# Side-chain edits at the interface of a minibinder and a DALR domain protein

The binder covered a mostly helical surface of a DALR anticodon binding domain-containing protein, where aromatic and aliphatic side chains lay among a few polar and acidic ones.

Target sequence: MLSKAPQGQLLLDLADSMSTKGTKSGTFVMYNCARLATLFEGYQRGVDQGLYPTFPPVSSLDFSLLREEGEWLLLFNSVLPFPDLLSQTTALDAARTEMVCKFLVQLSMDFSSYYNRVHILGEPRPHLFGQMFARLQLLRAVQEVLHAGLATLGLPPLSYL

Starting 76-residue minibinder: EEEEEEEEELRKLFRELRRIIKEKIKKGEDKKDLNYPALLLLIAYLTKDPEEKKEVIEKAKERIEEIKKKIKKKKQ

The predicted pose of the binder on its target:
């Protein structure tokens, strides 16, 4: 039995399991992880091109600029369930696996809806950077929650398309 | 051991914030004052650097305590 083939088959099996009650749900989660990676690559390219400033310290960010309903939905769906749902002390059983899968699908749906409507990397004007940075920090946190949830399921983090 | 105590404190802060969120939802109150501590707690949970994590946890605690004091004043 080759370790390479079992790992690849495990990833496909988990993705299929996540989509058991909904078509391609596991693929949808992974797709949105890739969209987030692309977003941060786009930000870094903007910094490299001199369009955007480098990312400021967290203490300087103004999160009151997060006023969209989609931004609040992302925060509350990430904050409310995350630490208790993704307990760090126990192995997953089937019930917890289903709960983690449902959590990741819901978060991915909320991100996708938000990302389709909001331009995160906008015009490189100084008065717009504060909101851009607050949004980028929110979405970095969303990305890390998605990665942590996938890691709990034994899946590697996704960092590319 | 210190990391375990820090994680338990962070979990307590998450539970406390969730309780406040649920009460504001039941009362139909605005939740805007909760966005800053909510994001701070999420950042603290995800931060790998121990010193940054401690700093963010303390900031989150301060913001949550401010919110609790405001709720207490309104009830009086």
């Amino acid at each position: 039995m080759l370790s390479k083939a079992p790992q690849g088959q495990l990833l496909l099996d988990l993705a299929d399991s996540m989509s058991t009650k909904g078509t391609k749900s596991g693929t949808f989660v992974m797709y949105n992880c890739a969209r987030l990676a692309t977003l941060f690559e786009g930000y870094q390219r903007g910094v490299d091109q001199g369009l955007y400033p480098t990312f400021p310290p967290v203490s300087s960010l103004d999160f009151s600029l997060l006023r969209e309903e989609g931004e609040w939905l992302l925060l509350f769906n990430s904050v409310l369930p995350f630490p208790d749902l993704l307990s760090q002390t126990t192995a997953l059983d089937a019930a917890r696996t289903e709960m983690v899968c449902k959590f990741l699908v819901q978060l991915s749906m909320d991100f996708s809806s938000y990302y389709n409507r909001v331009h995160i990397l906008g015009e490189p004007r100084p008065h717009l950077f504060g909101q851009m940075f607050a949004r980028l920090q929110l979405l970095r946190a969303v990305q890390e929650v998605l990665h942590a949830g996938l890691a709990t399921l034994g899946l590697p983090p996704l960092s590319y398309l | 051991e210190e990391e375990e105590e820090e994680e338990e404190e962070l979990r307590k802060l998450f539970r406390e914030l969730r309780r406040i969120i649920k009460e504001k939802i039941k009362k139909g109150e605005d939740k805007k004052d909760l966005n800053y501590p909510a994001l701070l707690l999420l950042i603290a949970y995800l931060t790998k650097d121990p010193e940054e994590k401690k700093e963010v946890i303390e900031k989150a605690k301060e913001r949550i305590e401010e919110i609790k004091k405001k709720i207490k004043k309104k009830k009086q």

The binder's second helix ran across target F63, W72, L75 and A141, while its first helix lay against target F76, V79, L80, P83 and D84. All structures and binding effects described here were calculated, not measured. Each mutant was made from and compared with the template, the best design up to that point, which was initially the starting design. Edited positions always belong to the binder.

## The second helix and its neighbours

The first mutant carried L42->D and K59->Q. L42 had rested against target A141, and K59, in the third helix, had grazed target S59. The pair was predicted to diminish binding. No reliable complex emerged, plausibly because a carboxylate is costly to bury against a nonpolar surface.

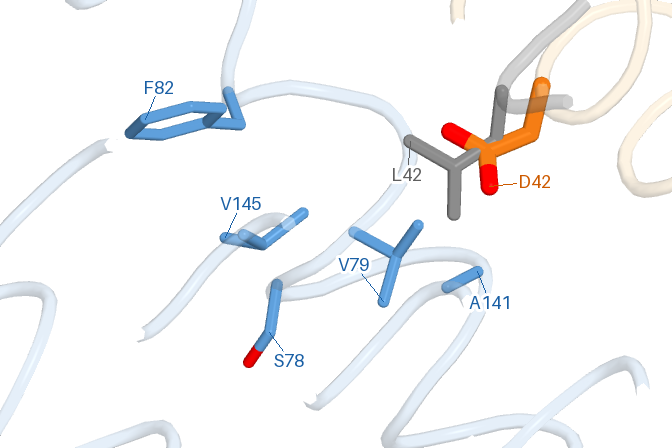
L42->D near target V79, F82 and A141, with the old side chain gray, the new one orange and target residues blue. The close-ups each come from a single predicted structure, whose polar contacts are dashed; the text goes by what most predictions agree on, which may be fewer bonds.

K32->R was next combined with I43->Y. K32 had only brushed target R67 and W72, whereas I43 had packed against target F63 and Q137. The predicted effect was negative, and the binder could not be placed with confidence. Tyrosine may have been too bulky for the space that isoleucine filled.

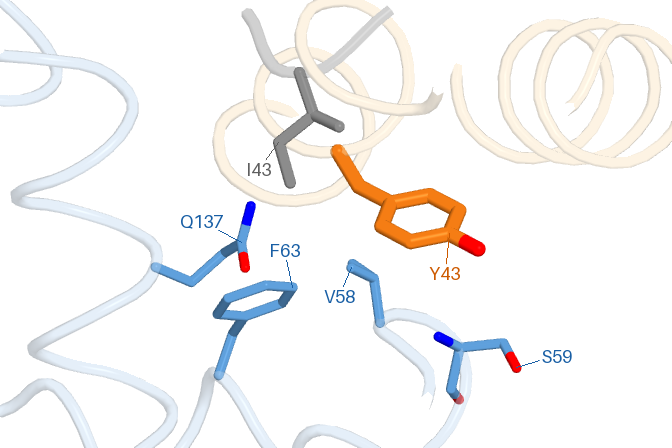
I43->Y beside target V58, F63 and Q137.

K32->R appeared again, this time with R18->G. In the first helix, R18 had formed a salt bridge with target D84, lain against target L80 and hydrogen-bonded to its backbone. The calculation found this mutant neutral, and the template was kept. G18 and R32 made only glancing contact with L80 and W72, respectively, and binder Y45 lost its packing on target P83. The arginine's interactions thus seemed dispensable, and the tolerance of R32 pointed to I43->Y as the previous mutant's problem.

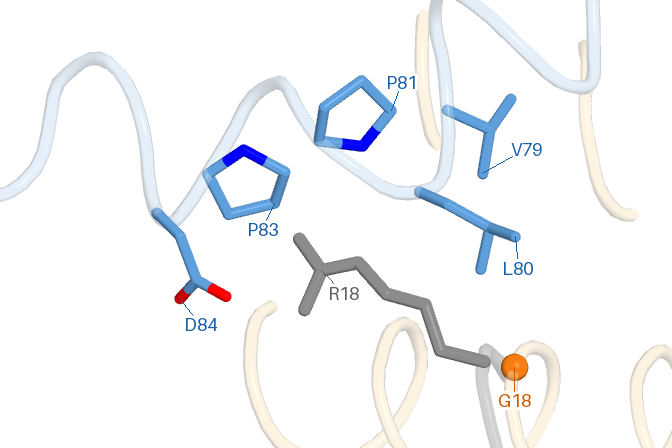
R18->G near target L80, P83 and D84.

F14->K and Y45->E replaced two aromatic residues with charged ones. F14 had covered target V79 and P83, and Y45 had lain on target F82 and P83. This combination was disfavored by the calculation, which gave no dependable binding geometry. Removing both rings probably left the nonpolar patch around P83 poorly covered.

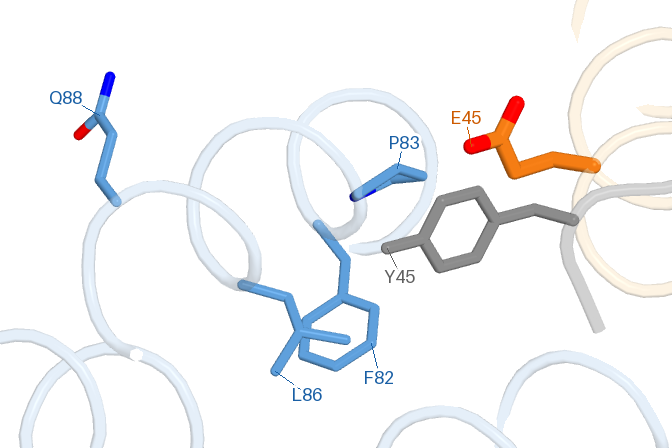
Y45->E beside target F82 and P83.

Another mutant paired R18->Q, at the salt bridge to target D84, with L39->R, where leucine had nestled among target F63, L75 and L138. It was predicted to be deleterious, and its placement was uncertain. Since even glycine had been tolerated at position 18, the likelier cause was a charged guanidinium group entering a hydrophobic pocket.

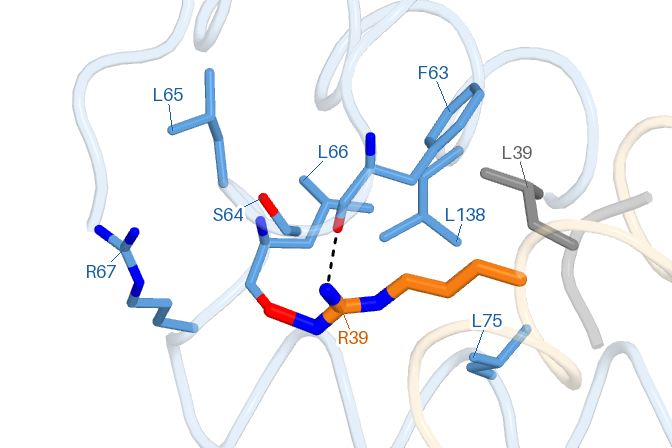
L39->R among target F63, L66, L75 and L138.

## The flanks of the second helix

L34->F and Y45->F placed phenylalanines at a site that had skimmed target W72 and at one that had covered target F82 and P83. Predicted binding was essentially unchanged, so neither edit was retained. F34 packed on W72, F45 kept F82 but not P83, and binder K31 gained a salt bridge with target E69. These gains and losses may have offset each other, or simply mattered little.

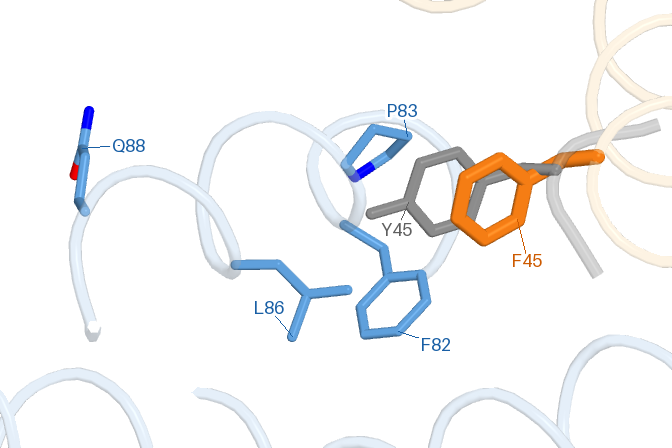
Y45->F beside target F82 and P83.

N35->Q lengthened a residue that had leaned on target W72, while A38->N enlarged one in light contact with target L75 and V79. Together they were predicted to diminish binding. The model did not settle on a convincing complex, perhaps because larger polar groups fitted badly against this hydrophobic face.

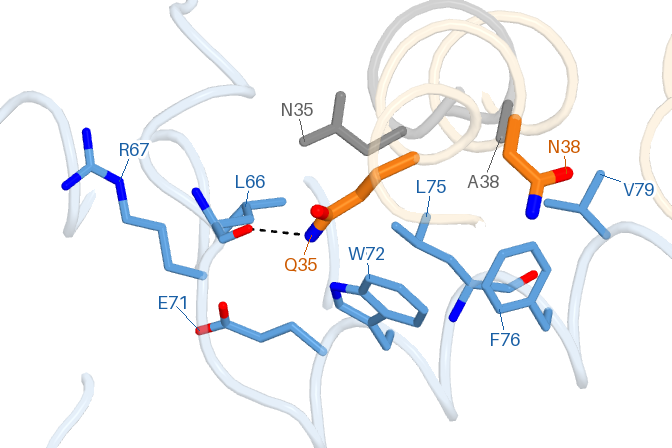
N35->Q and A38->N near target W72, L75, F76 and V79.

K32->E and E52->H altered two peripheral residues, the former just reaching target R67 and W72 and the latter target V58. The predicted effect was negative, with no trustworthy docked structure. The faint original contacts did not explain this result.

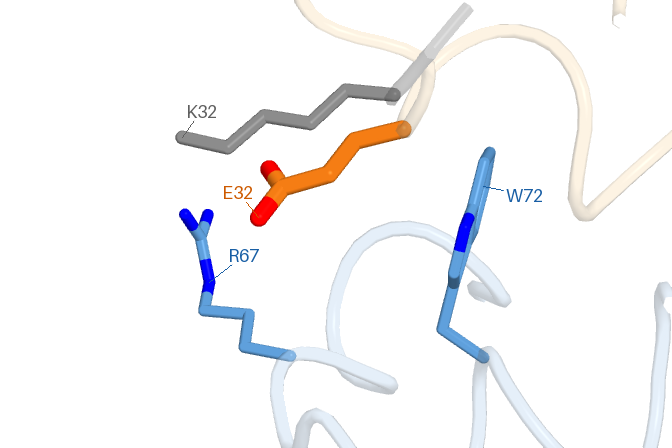
K32->E near target R67 and W72.

R18->M removed the charge that had paired with target D84, and the accompanying Y45->D removed the ring on target F82 and P83. The calculation disfavored the mutant and left its orientation unresolved. Aspartate's short reach and poor helix propensity may have contributed, although the edits were not tested separately.

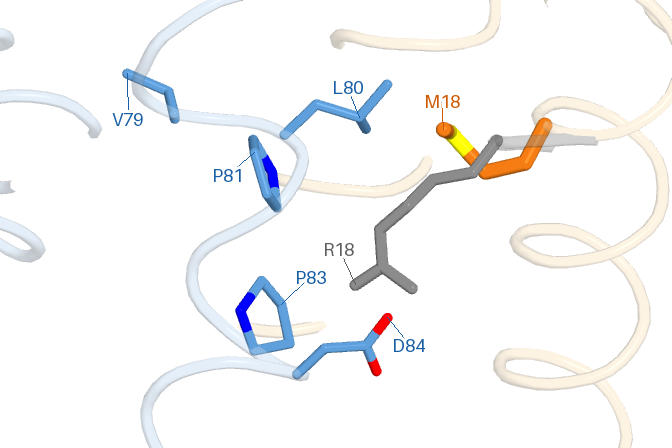
R18->M near target L80 and D84.

L34->I, at the edge of target W72, was tested with L46->N, where leucine had packed against target A141, E144 and V145. The mutant was predicted to be deleterious, and no credible interface was obtained. Loss of the hydrophobic cover provided by L46 seemed a likelier cause than the conservative change at position 34.

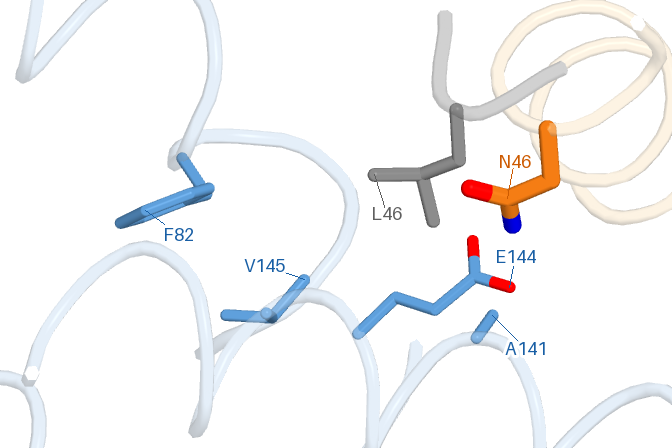
L46->N beside target A141, E144 and V145.

## The F63 pocket and the V79 and P83 surface

L39->M changed the residue seated among target F63, L75 and L138, and Y45->E again replaced the ring on target F82 and P83. The pair was predicted to boost binding greatly and became the template. M39 kept the leucine's partners and also reached target L66 and Q137, while E45 retained only P83. Methionine's longer, flexible chain probably filled the pocket more completely, though its contribution was not isolated. Glutamate was evidently acceptable at position 45 in this setting, which cast suspicion on F14->K in the earlier pairing.

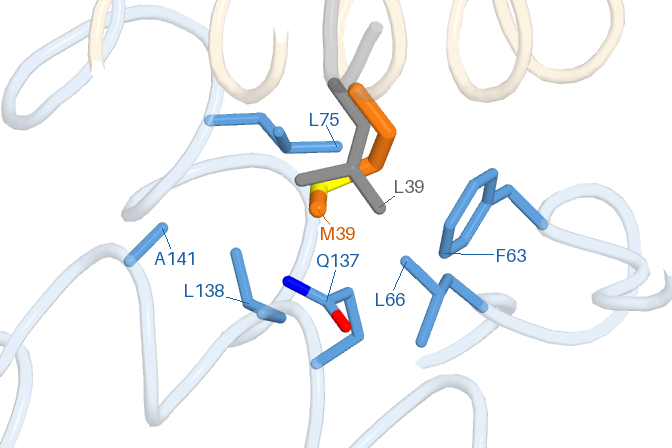
L39->M among target F63, L66, L75, Q137 and L138.

On this template, R18->H and M39->H put histidines in place of the salt bridge to target D84 and the methionine in the target's F63 pocket. The predicted effect was strongly negative, and a well-defined complex no longer formed in the model. As with arginine, a polar side chain at position 39 probably suited the pocket poorly.

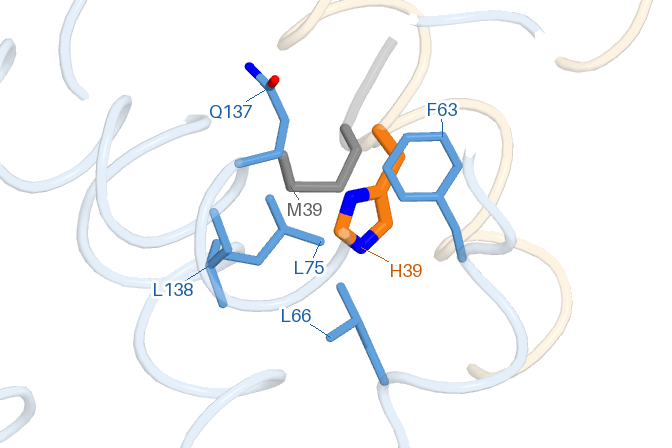
M39->H among target F63, L66, L75 and L138.

I21->M and L42->F changed residues that packed, in the template, on target F76 and V79, respectively. The calculation heavily disfavored them and could not position the binder reliably. Both edits preserved hydrophobicity, suggesting a problem of shape: a phenyl ring at position 42 may have held the helix away from the target.

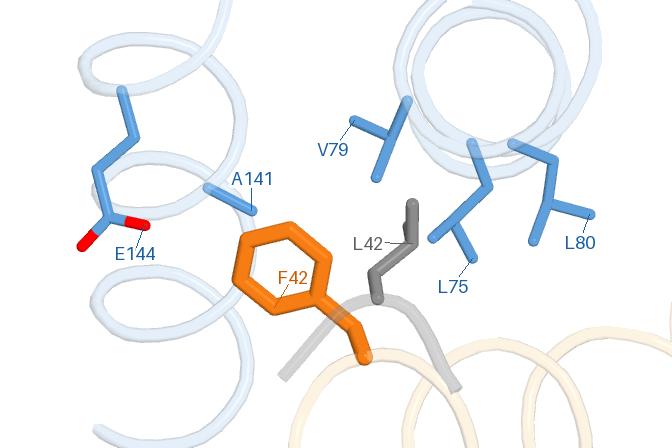
L42->F near target L75, V79, L80 and A141.

E45->P, at the contact with target P83, came with K59->M, at a marginal contact with target S59. The mutant was predicted to diminish binding sharply. P45 made no lasting contact, and binder L46 lost target V145. Elsewhere M59 packed on S59, binder L40 met target F63, and binder E52 and V56 engaged target V58. Proline, which lacks a backbone NH, probably distorted the second helix at a cost these additions could not repay.

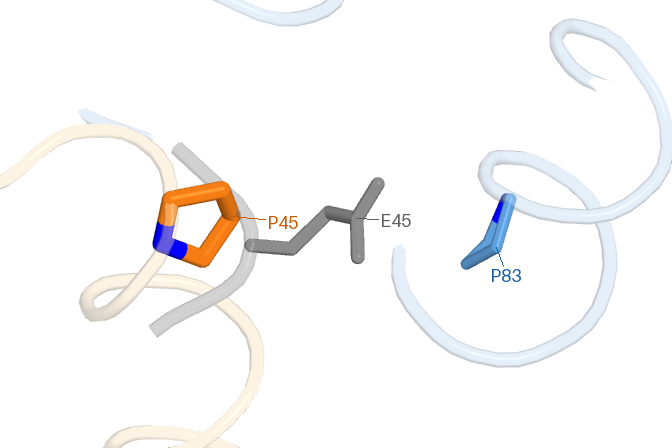
E45->P beside target P83.

## The W72 face and the rim around S59

N35->I was combined with K69->E. In the template, N35 hydrogen-bonded to the backbone of target L66 and packed on target W72 and L75, while K69 had no persistent target contact. The predicted effect was negative. I35 contacted target F63, W72 and F76 without the hydrogen bond, and E69 stayed off the interface. Binder R18 and A38 gained packing, but K31, E45 and L46 lost target W72, P83 and V145, respectively. Isoleucine may have shifted the helix, although an indirect effect of the charge reversal could not be excluded.

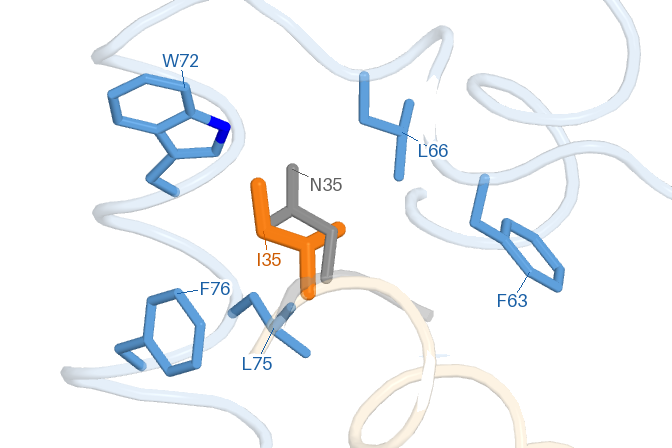
N35->I among target F63, L66, W72 and F76.

K31->R altered a loop residue lying on target W72 and F76, and Y36->H altered one packed against target F63. This mutant was favored by the calculation and became the template. R31 kept W72, while H36 packed on target D62 and F63 and hydrogen-bonded to the F63 backbone. Binder E55 also gained packing and a hydrogen bond with target S59. The smaller, polar ring plausibly suited this rim, with its accessible backbone, but neither edit could be credited alone.

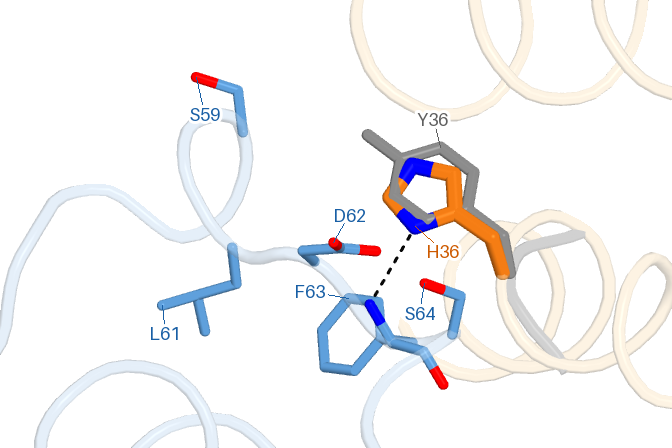
Y36->H beside target D62 and F63.

N35->L and E55->P followed. N35 now touched target W72, L75 and F76 while still bonding to the L66 backbone, and E55 was hydrogen-bonded to target S59. The pair was predicted to be highly deleterious. L35 packed broadly on target F63, L66, W72, L75 and F76, but both hydrogen bonds vanished and P55 left the interface. Binder F14, A38 and M39 lost target P83, L75 and L66, respectively. Proline may have disrupted the third helix, or leucine may have crowded its neighbours.

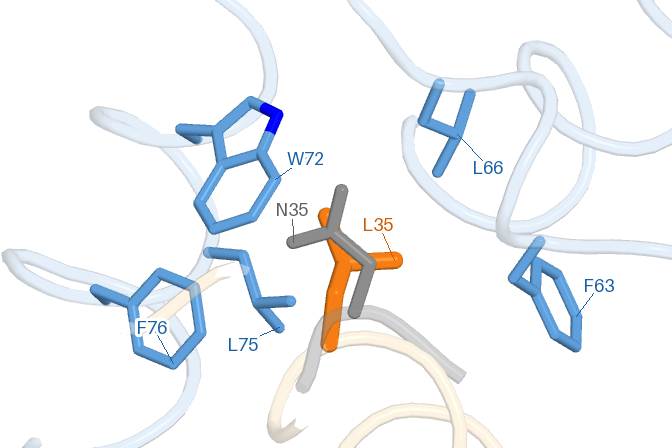
N35->L among target F63, L66, W72, L75 and F76.

N35->V replaced the same asparagine on the target's W72 face, and L42->V shortened a residue resting on target V79 and A141. The mutant was predicted to be beneficial and was adopted. V35 packed on target F63, L66, W72 and F76, and V42 on target V79 and L80. Binder K32 took over W72 from R31, while E52 lost target V58 and E55 lost its hydrogen bond to S59. The L66 hydrogen bond was also gone, so it was apparently not essential. Two compact side chains may have let the helix seat more closely than larger ones did, though their effects were not separated.

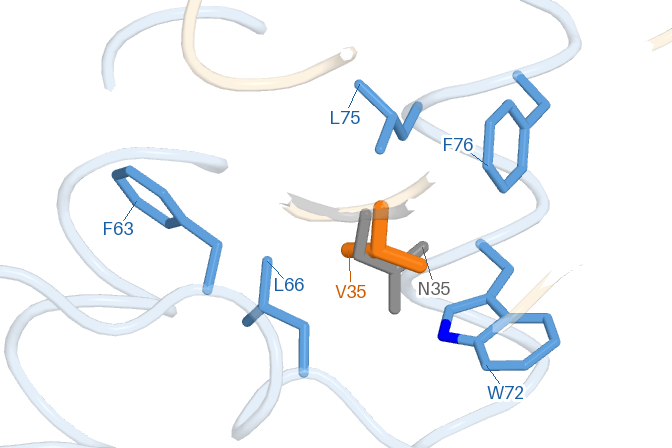
N35->V among target F63, L66, W72 and F76.

## The complete interface

The best design overall carried K31->R, N35->V, Y36->H, L39->M, L42->V and Y45->E. It was predicted to bind far better than the starting design, with a confidently modelled interface.

Final sequence: EEEEEEEEELRKLFRELRRIIKEKIKKGEDRKDLVHPAMLLVIAELTKDPEEKKEVIEKAKERIEEIKKKIKKKKQ

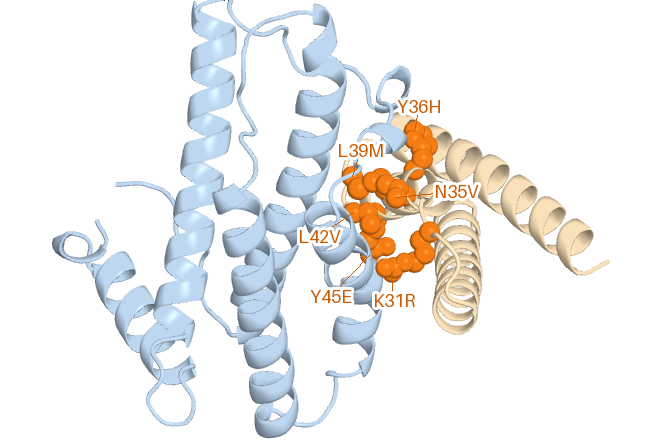
The final complex, with the target pale blue, the binder pale orange and side chains that differ from the start shown as orange spheres.

Because edits came in pairs, the preferences at individual positions remained inferences. The predictions favored a closely fitted hydrophobic strip along the binder's second helix: flexible methionine at position 39 in the pocket formed by target F63, L66, L75 and L138, and compact valines at positions 35 and 42, against target W72 and F76 and against V79 and L80. Binder A38, I43 and L46 completed the strip, supported by F14 and I21 from the first helix. At the rim, histidine at position 36 supplied both packing and a backbone hydrogen bond to target F63. Position 45 accepted an aromatic ring or glutamate, and the salt bridge from R18 appeared optional in the starting design.

The calculations disfavored mutants with charged or polar replacements at binder positions 14, 38, 39, 42 and 46, bulky rings at 42 or 43, side chains larger than valine or asparagine at 35, and prolines within the helices. Extra contacts alone did not improve predicted binding, which appeared to depend more on side chains of the right size on intact helices.